Client: What is the starting design, and how does it sit? The target is a DUF4258 domain-containing protein from Thermofilum adornatum, and the binder is a nanobody.

Target sequence: MIKKKLVFTKHAREAIVKRELDAESILNAILAPDELFWDRRSGCMVAIKKDDLALIVVYEVTNEKFRVVTAFKSSKLVKLIRSKLSKGFWVKIQ

Starting nanobody: DVQLVESGGGLVQPGGSLRLSCAASESIFNHIPMAWYRQGPGEQRELVAVIISETVTDYADSVKGRFTISRDNAKNMVYLLMSNLRPEDTAVYYCNRGNRNPWGQGTQVTVSS

Co-folded model of the target and the binder:
């Protein structure tokens, strides 16, 4: 069983409060994403959990931690993904 | 701090092959993306290849079909096998966790007839 800790940057903590997100939903998106990408520019993982609004979690992974850099919801997921792929920013993982 | 040491560069003729190695100072386990970058004379550093898992890789268009990235997690090693080398592949090659400090010294690859 993986025992990685979920941690947040200062920016991510501020974003979570402002956007009324919760840590349990963020962890679920990381552990069981509907789509997963790698961002060529930042080296971060991008996990997406689809619901009424898609939850997008940008995070770093180490041996011991998931470090959330930011998280947000989007009503325009298809357009967002298409834009990032067409610009070559995201690499699809699964 | 994880240190990454690049090696395996050298002078080769066009059409030749080289295998670059990247040794990590600490364990780097599964699902941690690793990448090769290069910087040619007067150019910005560019992504060459990334390996996210043993089966999930991606390449710059300019090297697709000629370069292969791989990893050996047991040895904490990442490799770049370069085949059919061209003069435009001349650069300092770096491995990195995804465009993050610190960067290593790199290894020079020079392709010259």
């Amino acid at each position: 069983m993986i025992k990685k800790k979920l941690v947040f940057t200062k920016h991510a903590r501020e974003a979570i409060v402002k956007r009324e997100l919760d840590a349990e939903s963020i962890l679920n998106a990381i552990l069981a994403p509907d789509e997963l990408f790698w961002d060529r520019r930042s080296g971060c993982m991008v996990a997406i959990k689809k619901d009424d609004l898609a939850l997008i979690v940008v995070y770093e992974v180490t041996n011991e931690k998931f470090r959330v850099v930011t998280a947000f919801k989007s009503s325009k997921l298809v357009k967002l993904i298409r834009s990032k792929l067409s610009k070559g920013f995201w690499v699809k993982i699964q | 701090d994880v240190q990454l040491v690049e090696s395996g560069g050298g002078l080769v003729q066009p059409g030749g092959s080289l295998r670059l190695s990247c040794a990590a100072s600490e364990s780097i386990f599964n699902h941690i993306p690793m990448a090769w970058y290069r910087q040619g004379p007067g150019e910005q550093r560019e992504l060459v290849a990334v390996i996210i898992s043993e089966t999930v890789t991606d390449y710059a268009d300019s090297v697709k079909g000629r370069f292969t990235i791989s990893r050996d997690n047991a040895k904490n090693m990442v490799y770049l096998l370069m085949s059919n080398l061209r003069p435009e592949d001349t650069a300092v090659y770096y491995c990195n966790r995804g465009n993050r400090n610190p960067w290593g010294q790199g290894t020079q690859v020079t392709v010259s007839s």

Consultant: Every pose and outcome here reflects a structure prediction, with nothing measured in a lab. Numbering is sequential along each chain, with no antibody scheme.

In CDR1, Ser27, Phe29 and Ile32 meet the target's Thr62–Asn63 loop. The binder's Pro33, Leu47 and Val50 gather around target Trp38. In CDR2, Ile52 rests against target Val91 and Ile93, and Asp58 forms a salt bridge with target Arg40. In CDR3, Asn99 and Arg100 hydrogen-bond to the target backbone at Arg41 and Gly43.

Client: What do F29W and R100T do?

Consultant: The ranking is essentially unchanged, so the parent sequence, the best design so far, stays. Trp29 trades phenylalanine's side contact with target Asn63 for a backbone hydrogen bond and reaches target Lys4 and Val61. Thr100 loses arginine's contacts with target Gly43 and Glu60. A gain may be offsetting a loss.

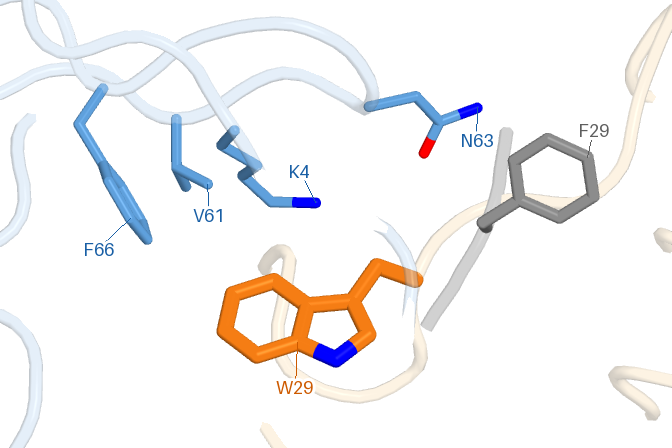
F29W near target Lys4, Val61, Asn63 and Phe66, with the old side chain gray, the new one orange and target residues blue. In every panel, a dashed line is a polar contact in that particular model; a bond that most other predictions lack is treated as absent in the text.

Client: And R100N alone?

Consultant: It ranks far worse, and the model cannot place the binder reliably. Asparagine may be too short to keep arginine's hold on target Gly43 and Glu60. Yet threonine was tolerated alongside Trp29, so length is not a full explanation.

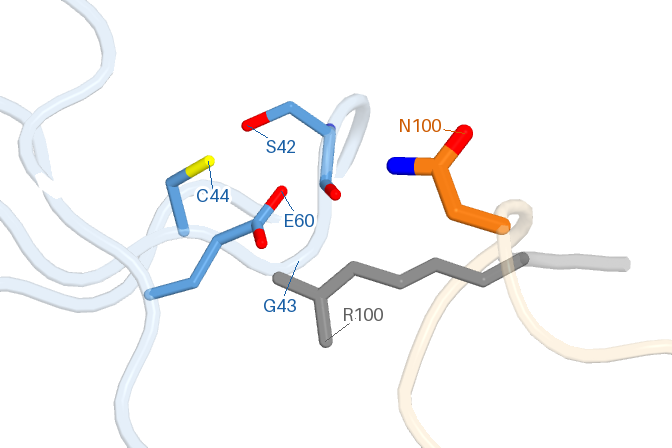
R100N laid onto the earlier design's pose, near target Ser42, Gly43, Cys44 and Glu60.

Client: How about P33M with I52L?

Consultant: The predicted effect is strongly negative, leaving the pose uncertain. Pro33 lay against target Trp38 and Met45, and Ile52 against Val91 and Ile93. Both replacements are hydrophobic, so shape or backbone preference may matter, though either substitution could be responsible.

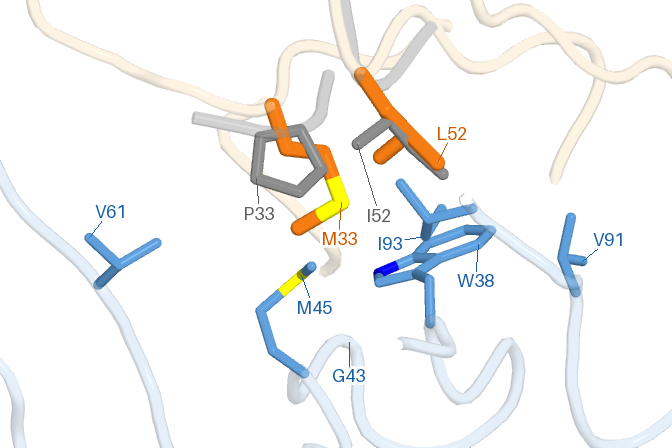
P33M and I52L among target Trp38, Met45, Val91 and Ile93.

Client: What about V56I and R97G?

Consultant: This pair ranks much worse and yields no dependable complex. Val56 only grazed target Lys92 and Ile93, and Arg97 only grazed Gly43, so lost contacts explain little. Glycine might loosen CDR3.

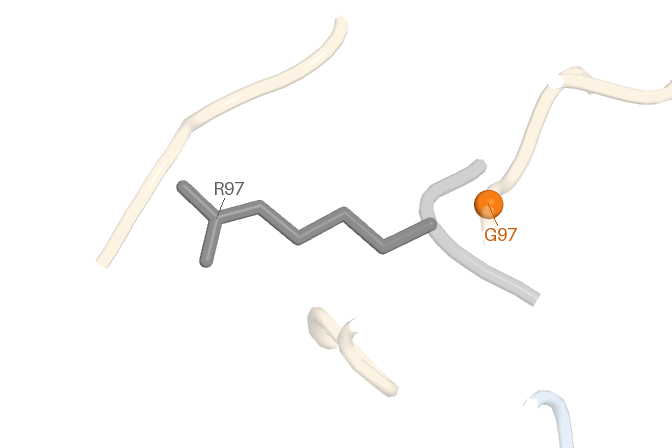
R97G, with no target residue close enough to be drawn.

Client: What comes of F29V and G98S?

Consultant: The predicted effect is neutral, and neither is kept. Val29 touches target Asn63 as phenylalanine did, suggesting that the ring adds little. Ser98 stays at the fringe of target Ser42 and Gly43, while the binder's Arg100 loses its hydrogen bond to Gly43.

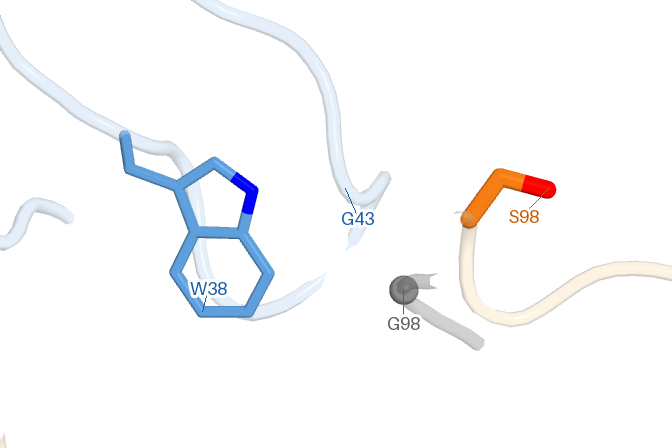
G98S beside target Trp38 and Gly43.

Client: And I28T with V56Q?

Consultant: The modelled interface deteriorates sharply, with no trustworthy pose. Ile28 brushed target Asn63, and Val56 brushed Lys92 and Ile93. Both become polar, but such faint contacts do not account for the drop.

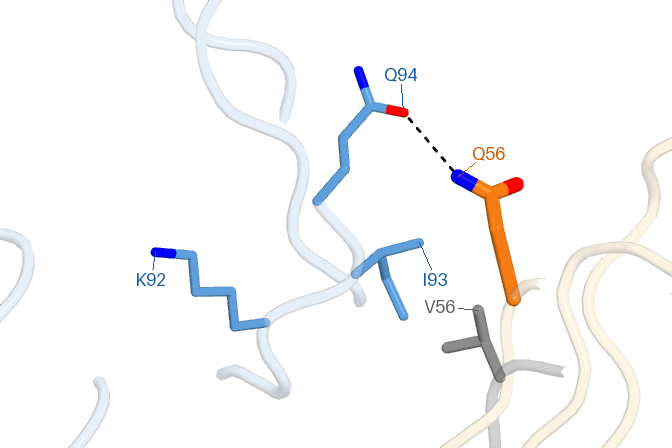
V56Q near target Lys92, Ile93 and Gln94.

Client: How do Y59K and G98E fare?

Consultant: They are predicted to weaken binding greatly, and the docking becomes uncertain. Tyr59 skimmed target Arg40, which could repel a lysine. Gly98 lay near target Trp38, Ser42 and Gly43, where glutamate might lack room. The trial cannot separate these possibilities.

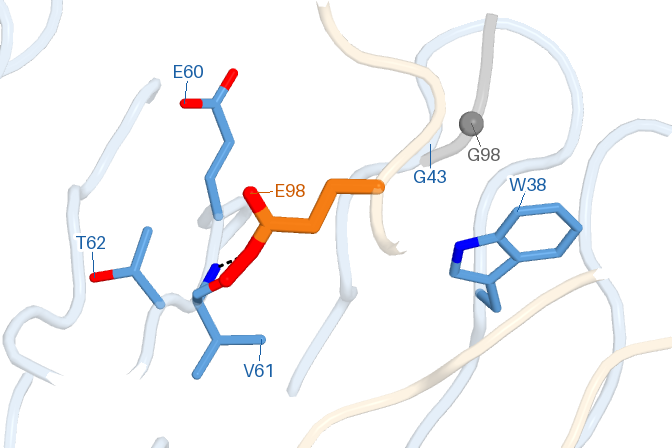
G98E with target Trp38, Gly43, Glu60, Val61 and Thr62.

Client: What does I52G do?

Consultant: It ranks far worse, without a credible pose. Glycine removes the side chain that covered target Val91 and Ile93. Since this is a lone substitution, that hydrophobic contact probably matters.

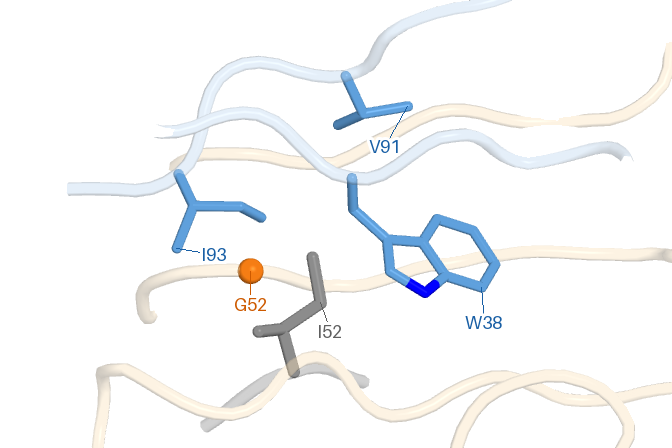
I52G near target Trp38, Val91 and Ile93.

Client: And F29D?

Consultant: The modelled interface improves greatly, making this the parent sequence. Where phenylalanine simply leaned on target Asn63, Asp29 forms a salt bridge with target Lys4 and a backbone hydrogen bond to Asn63. The binder's Ile32 also gains contact with Asn63. Tryptophan reached the same partners without a net gain, albeit alongside R100T, so the negative charge is the likely advantage.

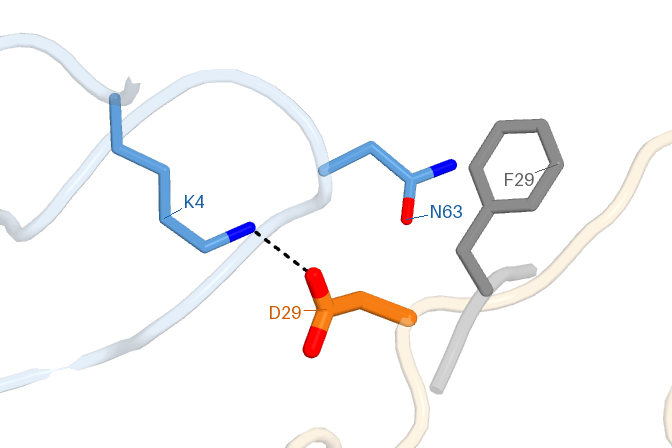
F29D beside target Lys4 and Asn63.

Client: What happens with S27R and H31L?

Consultant: They rank better, and both carry forward. Arg27 keeps serine's backbone hydrogen bond to target Asn63. His31 only skirted target Met45 and Val61, whereas Leu31 settles against target Phe66, a natural partner for a nonpolar side chain. Asp29 also fits closer to Asn63. Leucine offers the clearer explanation, but its share is not isolated.

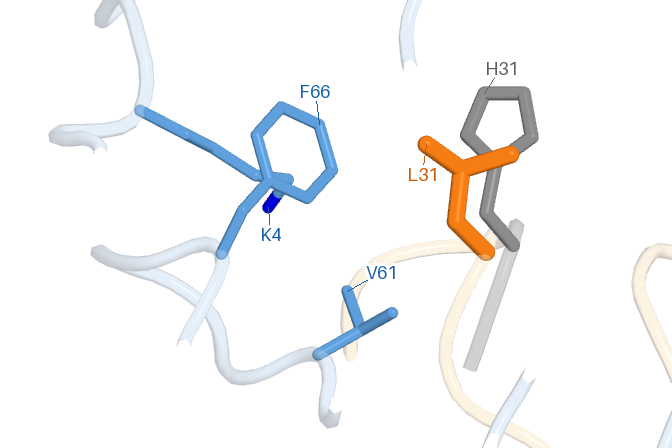
H31L near target Lys4, Val61 and Phe66.

Client: How about V56G and G98L?

Consultant: The predicted effect is heavily negative, and no reliable arrangement emerges. Glycine gives up the contact Val56 now makes with target Ile93. Leucine, like glutamate earlier, may crowd the space by target Trp38 and Gly43 that accepted serine.

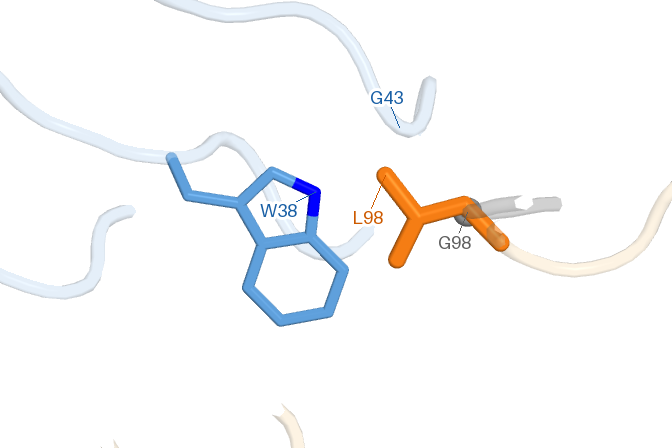
G98L beside target Trp38 and Gly43.

Client: And I32S with R97S?

Consultant: The variant ranks far worse, its placement unresolved. Ile32 spanned target Val61, Thr62 and Asn63, a surface that small, polar serine would cover poorly. Arg97 hardly reached target Thr62, but both trials replacing it do badly, so it may contribute indirectly.

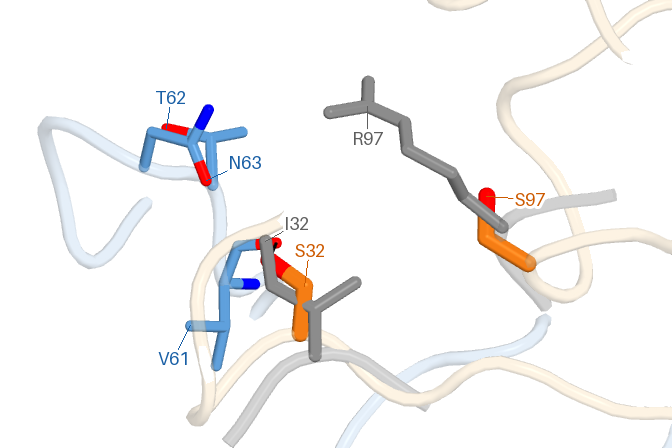
I32S and R97S near target Val61, Thr62 and Asn63.

Client: What about P33D and R100G?

Consultant: Binding is predicted to weaken severely, with the pose in doubt. Aspartate brings a charge to where proline met the target's hydrophobic Trp38 and Met45. Glycine removes the salt bridge Arg100 now makes with target Glu60. Either could be costly.

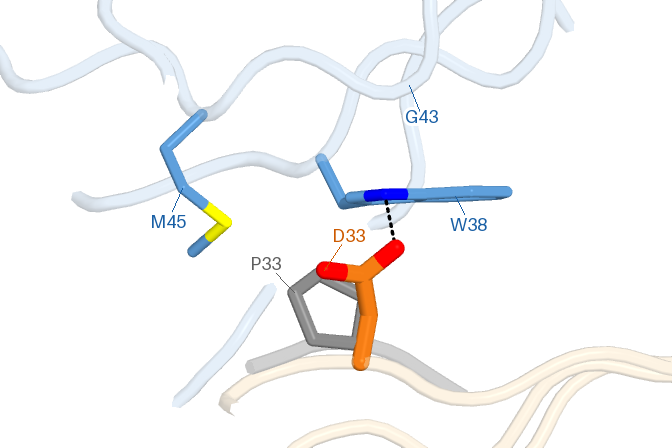
P33D near target Trp38, Gly43 and Met45.

Client: What do V56G and D58W do together?

Consultant: The modelled interface improves, and both enter the parent sequence. Trp58 gives up aspartate's salt bridge with target Arg40 but keeps contact with Val91, now through a broad nonpolar ring. Gly56 only brushes target Ile93 and Gln94.

The neighbors shift too. The binder's Thr57 gains a backbone hydrogen bond with target Gln94, and Ile52 moves from target Trp38 to Met45. Arg100 bonds to the target's Ser42 backbone while Asn99 loses its bond to Arg41, and a like-charge encounter between binder Glu26 and target Glu64 disappears. Neither substitution can take sole credit, but Gly56 being acceptable here casts suspicion on G98L in the earlier pair.

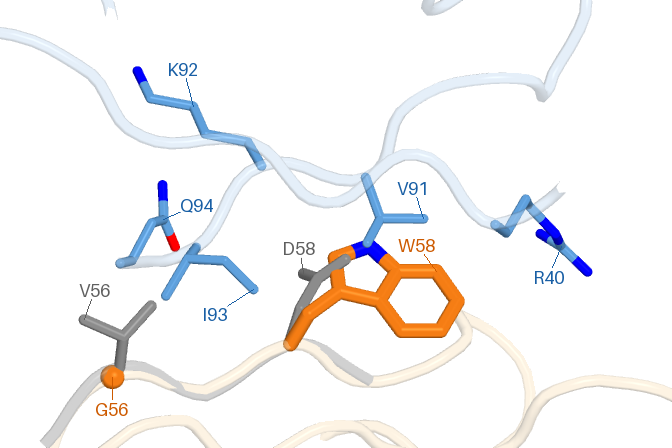
D58W and V56G, with the old binder laid onto the new pose, near target Arg40, Val91, Ile93 and Gln94.

Client: And L31V?

Consultant: It ranks worse. Valine loses leucine's contact with target Phe66 and only grazes Lys4 and Val61, and the bond between binder Thr57 and target Gln94 disappears. The shorter side chain apparently cannot reach the ring, which supports a real role for Leu31.

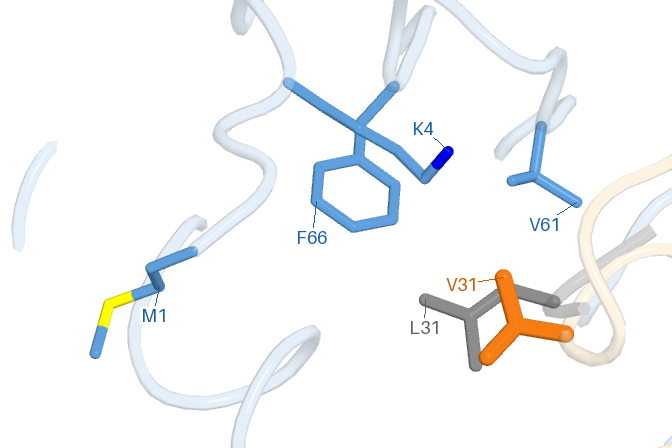
L31V near target Met1, Lys4, Val61 and Phe66.

Client: How do N30I and I52V fare?

Consultant: The pair is predicted to strengthen binding and becomes the parent sequence. Position 30 has no consistent target contact before or after, and Val52 meets target Met45 and Ile93 just as isoleucine did. The contacts do not explain the gain, though they show that a smaller branched side chain suffices at 52.

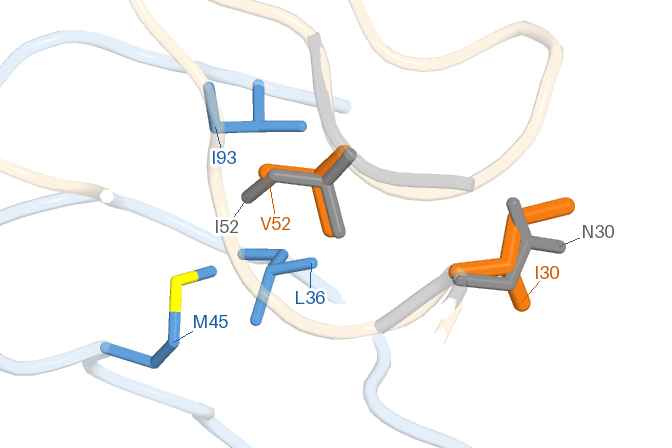
I52V and N30I, with target Leu36, Met45 and Ile93.

Client: What about P33A and G56E?

Consultant: The predicted effect is negative, so neither is kept. Ala33 retains proline's contact with target Trp38 but loses Met45, while Glu56 fits more closely against target Ile93 than glycine did. Elsewhere, binder Ile32 lets go of target Asn63, and Arg100 loses its salt bridge with Glu60. Proline may help position CDR1, although glutamate could share the blame.

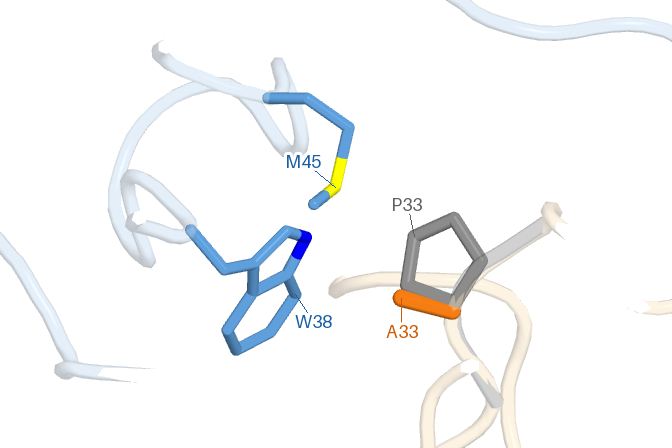
P33A beside target Trp38 and Met45.

Client: Which design is best overall?

Consultant: The one carrying S27R, F29D, N30I, H31L, I52V, V56G and D58W. It ranks far better than the start, and its interface is predicted with confidence.

Final nanobody: DVQLVESGGGLVQPGGSLRLSCAASERIDILIPMAWYRQGPGEQRELVAVIVSETGTWYADSVKGRFTISRDNAKNMVYLLMSNLRPEDTAVYYCNRGNRNPWGQGTQVTVSS

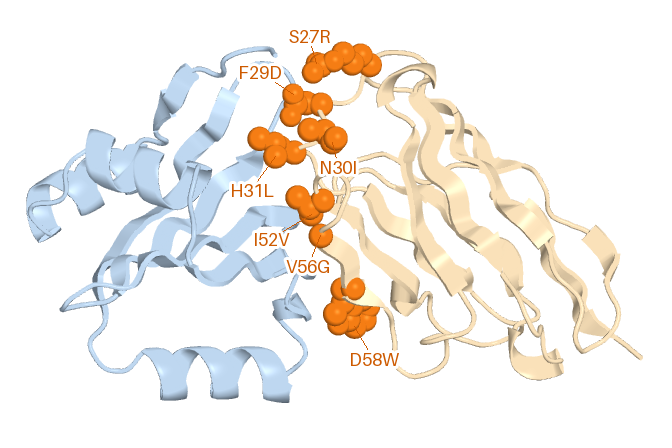
The whole final complex, with the target pale blue, the binder pale orange and side chains that differ from the start as orange spheres.

Client: So what does this target want from a binder?

Consultant: In CDR1, the predictions favor an acidic residue at 29 facing target Lys4, a hydrophobic one at 31 long enough to reach Phe66, and backbone hydrogen bonds from 27 and 29 to Asn63. They also favor keeping Ile32 along the target's Val61–Asn63 stretch and Pro33 against Trp38 and Met45, although those were only changed in pairs.

The target's Trp38, Met45, Val91 and Ile93 call for nonpolar cover, supplied by the binder's Leu47, Val50, valine or isoleucine at 52, and Trp58 accompanied by Gly56. The salt bridge to target Arg40 appears dispensable. In CDR3, Asn99 and Arg100 provide hydrogen bonds to the target's Arg40–Ser42 backbone, and Arg100 pairs with Glu60.

The clearest things to avoid are glycine at 52, asparagine at 100 and valine at 31. On the weaker evidence of paired substitutions, the predictions also disfavor large side chains at 98 and replacing Arg97.